# Editing a minibinder against a Mu transposase domain-containing protein

Our starting design was a 90-residue minibinder with no settled way of sitting on its target, a Mu transposase domain-containing protein from Sutterella wadsworthensis. All the structures here were computed, and every effect on binding was a judgment of a predicted interface rather than a measurement.

The target, possibly one domain of the full protein: MKLEQPRTMRLREETRKVDKTGLIQVDGRHYRVPDEYSQKDVQILMDDHSIMVYRKGDFVIELDKETSVYMPHCSA

The starting binder: MYKYQVKVYDFTSGEAFAFFSPSNKKILSEDDVRRILANQFDVSPSEIVIEEMKRVPDPNAPDGSKLIEAKFYHDGKEYLAFIRRRPLPQ

Predicted complex (target, then binder):
Amino acid sequence: MKLEQPRTMRLREETRKVDKTGLIQVDGRHYRVPDEYSQKDVQILMDDHSIMVYRKGDFVIELDKETSVYMPHCSA
Amino acid sequence: MYKYQVKVYDFTSGEAFAFFSPSNKKILSEDDVRRILANQFDVSPSEIVIEEMKRVPDPNAPDGSKLIEAKFYHDGKEYLAFIRRRPLPQ
């Protein structure tokens, strides 16, 4: 008996510049990256759920596309 | 018993897939990771060549477990795996 192959998610690889406040923008949403990468380029490797952030080949952080969204509106 | 979430990025096809793997081990060795991947690909562990494996901090793991990043080859194709221990109630 053979199992059917599961449906796979599409992989995306992109470059982002971290702004001076430590944020990257992906698909209209902002995500925080450690401040040491501010104003530097990072590479992102994404599937439907996660953004894996790299700097010069080194893993930086994993972000959840839904729960890691930066929400600046709470300043009041 | 632990439950590990495994994500595999397939750079040849441009696709990713994910699965869960049970294990009694709190810390996975390189050989443990090779066996998990080999089982998913339905091959002998000797057919999985781990090129590099790192343990990196995981801010989403409040129990202090590390995220495993493993670059491997299978059938001449390059893959990248991320393995996270999921804290589930027993």

Each round edited the best design so far, which I'll call the reference. Residues belong to the binder unless I assign them to the target.

## Round 1: P59→R and E69→A

Versus the reference, P59→R with E69→A was predicted to bind about equally well. R59, in a loop, grazed target R32, and A69, on strand 4, rested against target F59. These contacts brought no clear benefit, so the starting design stayed.

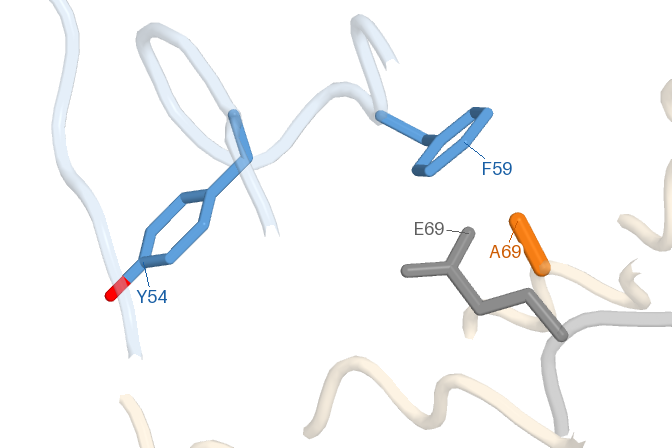
E69→A near target Y54 and F59, with the old side chain gray, the new one orange and target residues blue. Dashes in these pictures mark polar contacts in a single prediction; the text goes by what most predictions agree on, which may be fewer bonds.

## Round 2: K7→Y and K54→H

The predicted affinity with K7→Y and K54→H trailed that of the reference. Two positive charges, on strands 1 and 3, gave way to rings. Neither design docked convincingly, so contacts could not explain the drop.

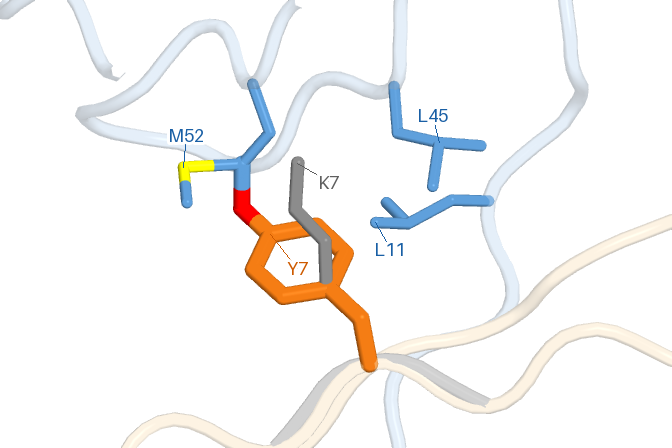
K7→Y near target L11, L45 and M52, with the old binder laid onto the new pose.

## Round 3: A16→P and L67→I

The modelled complex with A16→P and L67→I was less tight than the reference, and again had no reliable pose. Proline lacks a backbone NH and may have disturbed strand 2, though I could not separate that from the edit on strand 4.

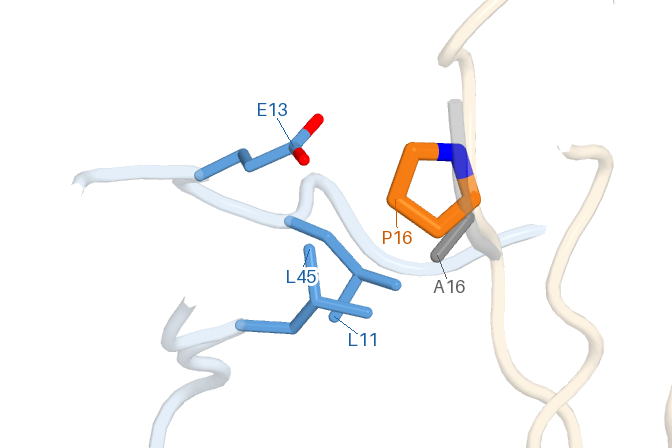
A16→P near target L11, E13 and L45, with the old binder laid onto the new pose.

## Round 4: Y9→S

Y9→S left the binder's predicted hold about as it was. Trading a large ring for a small hydroxyl on strand 1 did not settle the pose, and the edit was not kept.

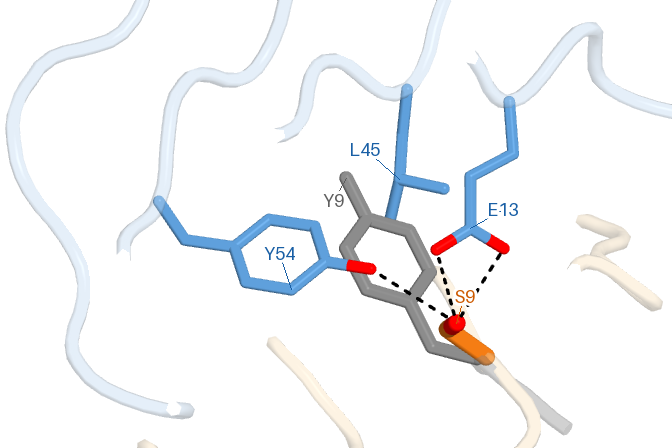
Y9→S near target E13, L45 and Y54, with the old binder laid onto the new pose.

## Round 5: F11→I and V56→M

Following F11→I and V56→M, the binder was expected to bind less tightly. Both positions, in a loop and on strand 3, stayed hydrophobic but changed shape. Without a trustworthy pose, the cause remained unclear.

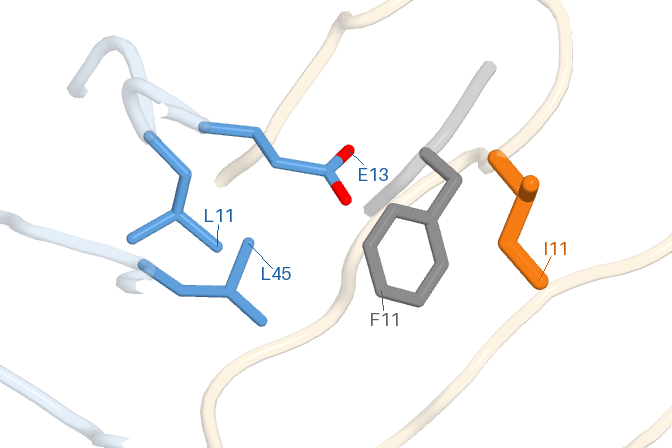
F11→I near target L11, E13 and L45.

## Round 6: Y9→D and F82→Y

The prediction was that Y9→D with F82→Y weakened binding. They added a negative charge on strand 1 and a hydroxyl on strand 5. Placement was still uncertain, and either edit could have been responsible.

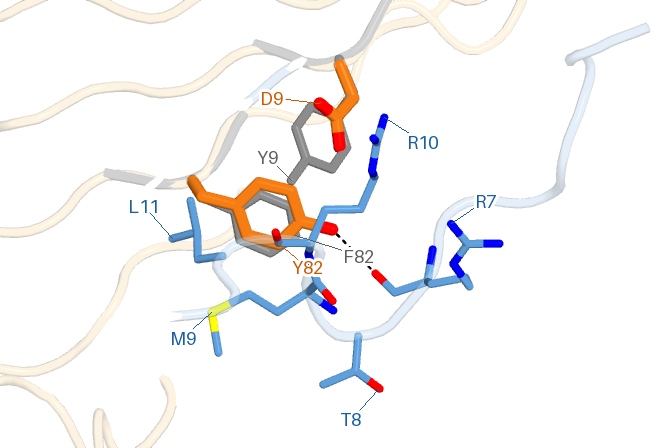
Y9→D and F82→Y with target R7 through L11, the old binder laid onto the new pose.

## Round 7: E15→L and E69→R

Against the reference, E15→L with E69→R was computed to bind about as well. Removing two acids, from strands 2 and 4, produced no stable placement, so we still had the starting design.

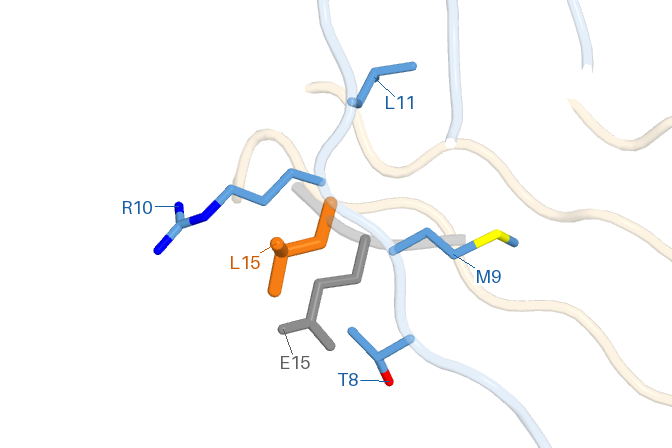
E15→L near target T8, M9, R10 and L11.

## Round 8: E69→Q

The predicted affinity conferred by E69→Q far exceeded that of the reference. At last the binder had a definite pose, with Q69 hydrogen bonding to target D58 and to the backbone of target G57 and F59.

Why would so small an edit matter? Glutamate may have been repelled by target D58, whereas glutamine is neutral, similar in length and able to donate hydrogen bonds. Alanine and arginine had also removed the acid without benefit, although each came with a second edit. I inferred that the fit of the amide mattered too. This became the reference.

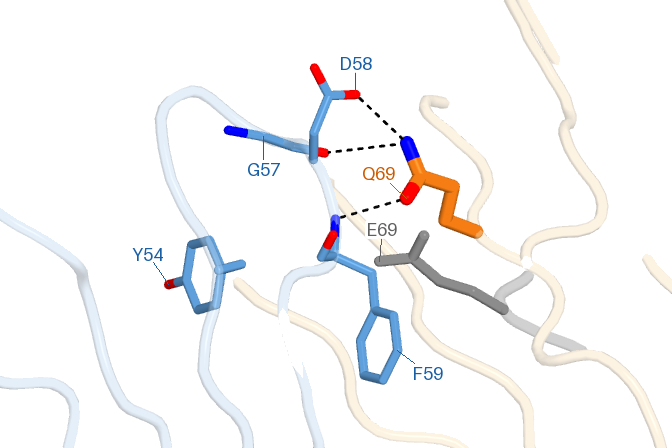
E69→Q with target Y54, G57, D58 and F59.

## Round 9: A16→L and P57→W

The complex with A16→L and P57→W was modelled as far less tight than the reference, and the pose was lost. A16 had paired its backbone with target L11 while nestling against target L11 and L45. P57, in a loop, had only brushed target F59. Leucine may have crowded the strand pairing, but the bulky tryptophan could also have been the cause.

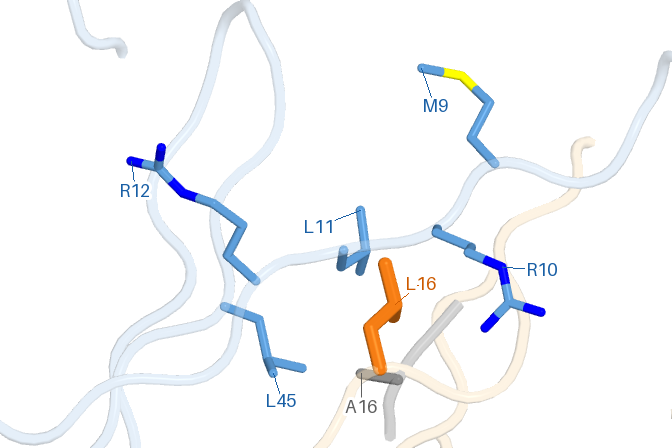
A16→L near target M9 through R12 and L45, with the variant laid onto the earlier design's pose.

## Round 10: Q40→D

Q40→D left the predicted hold looser. On helix 1, Q40 had hydrogen bonded to target T8, while the shorter aspartate formed a salt bridge with target R7. Elsewhere, Q5 gained a hydrogen bond to target D47, N60 met target I61, and R86 lost its bridge to target E62. The new contacts apparently did not make up for the old ones, and Q40 stayed.

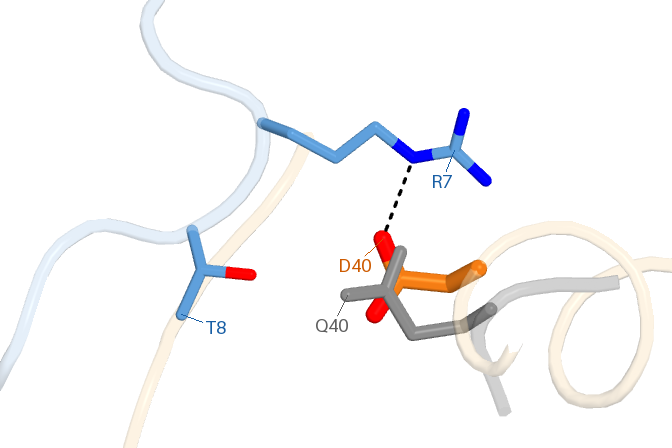
Q40→D with target R7 and T8.

## Round 11: F20→I

After F20→I, the binder was expected to bind less tightly. F20, on strand 2, had just skimmed target R7, and isoleucine made no lasting contact. K7 came against target D47, while binder D58 left target F59. These small shifts did not really explain the loss, so perhaps the ring supported the binder's own fold.

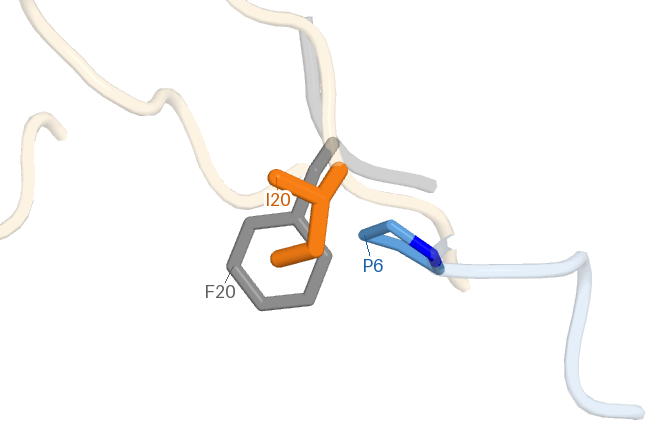
F20→I near target P6.

## Round 12: K3→E and Y9→S

The computed verdict was that K3→E with Y9→S strengthened binding. K3 had made no steady contact, but E3, on strand 1, formed a salt bridge with target R7. Y9 had leaned on target E13, whereas the compact S9 hydrogen bonded to target E13 and Y54. The gain came despite lost contacts from binder D58 to target F59, and from R84 and R86 to target E62.

Y9→S alone had made no difference in round 4, but that binder lacked a settled pose. Here either edit could have helped, and both went forward.

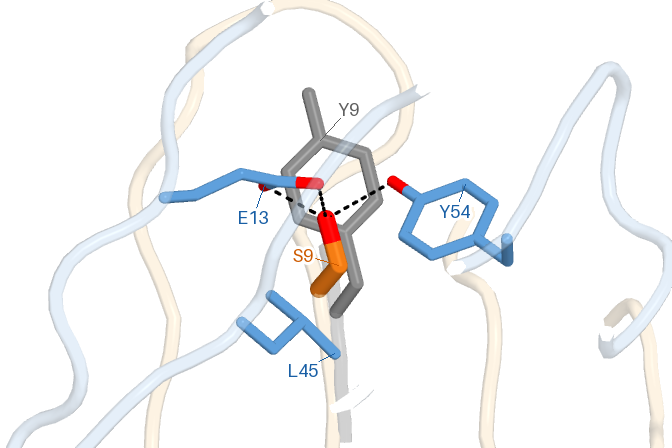
Y9→S with target E13, L45 and Y54.

## Round 13: E3→H and F82→I

Versus the reference, E3→H with F82→I was predicted to bind far worse, with no dependable pose. E3 had bridged to target R7, and F82 had lain against target L45, M52, Y54 and F59. A broad ring suits such a hydrophobic patch, and isoleucine probably covered less of it, though the lost charge may also have counted.

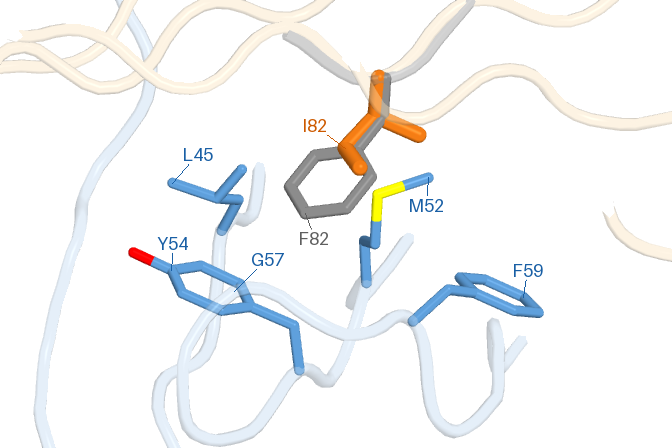
F82→I near target L45, M52, Y54, G57 and F59, with the variant laid onto the earlier design's pose.

## Round 14: F82→L and R84→G

The expected affinity with F82→L and R84→G fell far below that of the reference, and the pose again dissolved. The ring was gone from the same patch, as was R84's salt bridge to target E62. Glycine may also have loosened strand 5. All three variants replacing F82 had lost ground, which suggested the ring mattered, but none had changed it alone.

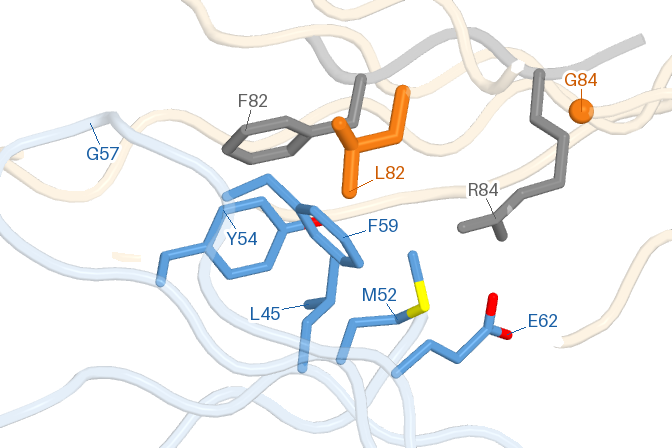
F82→L and R84→G with target L45, M52, Y54, G57, F59 and E62.

## Round 15: F11→K and S21→A

The modelled complex with F11→K and S21→A was tighter than the reference. F11 had made no steady contact from its loop, while lysine reached a salt bridge with target E13 and a hydrogen bond with target Y54. Position 21, on strand 2, had no lasting contact before or after. Lysine was the likelier contributor, although it was not tested alone, and both edits entered the reference.

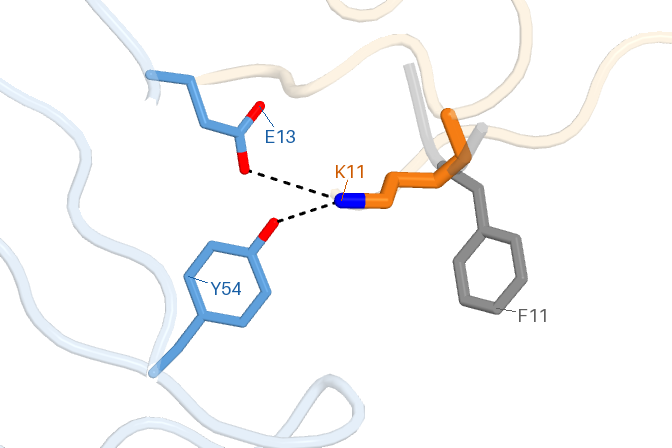
F11→K with target E13 and Y54.

## Round 16: Q5→E

Q5→E left the computed hold essentially unchanged. Q5, on strand 1, had no regular partner, and glutamate brought a like charge near target D47 and E62. Any repulsion seemed to cost little, but the edit offered no gain and was set aside.

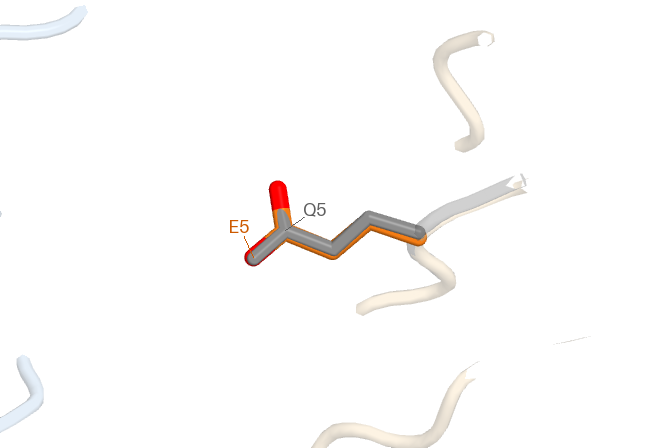
Q5→E, with no target residue close enough to be drawn.

## Round 17: S9→M and F20→W

With S9→M and F20→W, the binder was predicted to bind less tightly. Methionine lay against target Y54 but gave up serine's hydrogen bonds to target E13 and Y54. W20 reached target M9, where F20 had lacked a steady contact, and binder D58 returned to target F59. Meanwhile, K11 lost both its polar contacts and F82 slipped off target L45. The added packing seemed a poor trade for that polar network, and neither edit was kept.

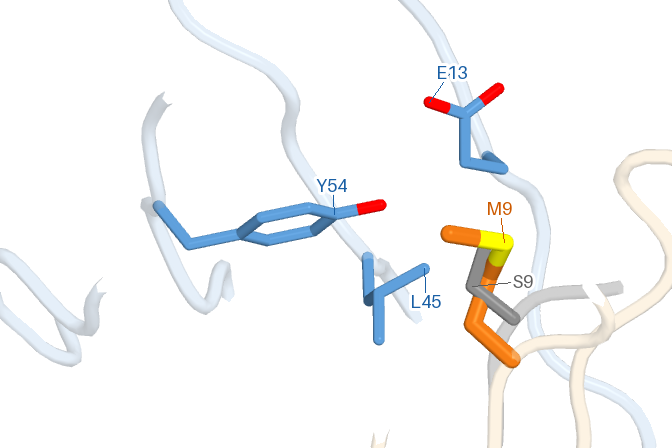
S9→M with target E13, L45 and Y54.

## What this target wants from a binder

The best design came from round 15 and carried K3→E, Y9→S, F11→K, S21→A and E69→Q. It had a confidently modelled interface and was predicted to bind far better than the start.

Its sequence: MYEYQVKVSDKTSGEAFAFFAPSNKKILSEDDVRRILANQFDVSPSEIVIEEMKRVPDPNAPDGSKLIQAKFYHDGKEYLAFIRRRPLPQ

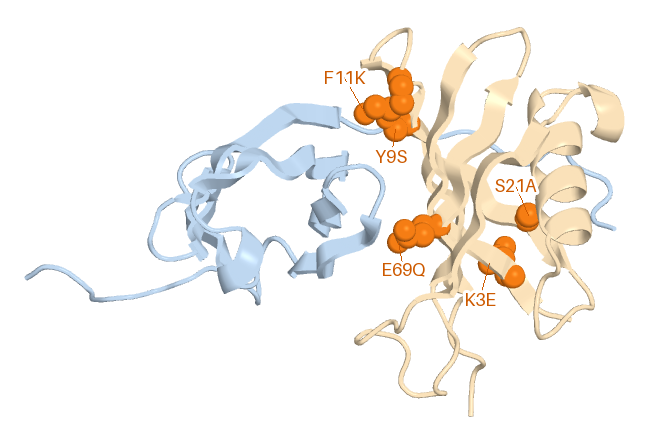
The final complex, with the target pale blue, the binder pale orange and side chains that differ from the start as orange spheres.

The predictions favored a neutral amide at position 69, hydrogen bonding to the target's G57 to F59 turn. This was the one gain traced to a single edit. Beside it they favored hydrophobic cover, with F82 on target L45, M52, Y54, G57 and F59. V56 and L67 also lay on target F59, and L80 on target Y54 and G57.

Along strand 2, the favored design kept small alanines at 16 and 18, pairing backbones with target L11 and M9. F17 rested on target T8, and Q40 hydrogen bonded to it.

Around target E13 and Y54, the predictions favored a small hydroxyl at 9 and a long positive side chain at 11. Other target acids also had partners, with K54 bridging to target D58, and K7 and R84 to target E62. K7 also lay along target L11 and M52 and hydrogen bonded to target S50. E3's bridge to target R7 was not among the final contacts, so its role was less certain.

The predictions argued against an acid at 69, aspartate at 40 and isoleucine at 20. More tentatively, because these edits came in pairs, they argued against replacing F82, putting proline or leucine at 16, or putting a long hydrophobic side chain at 9.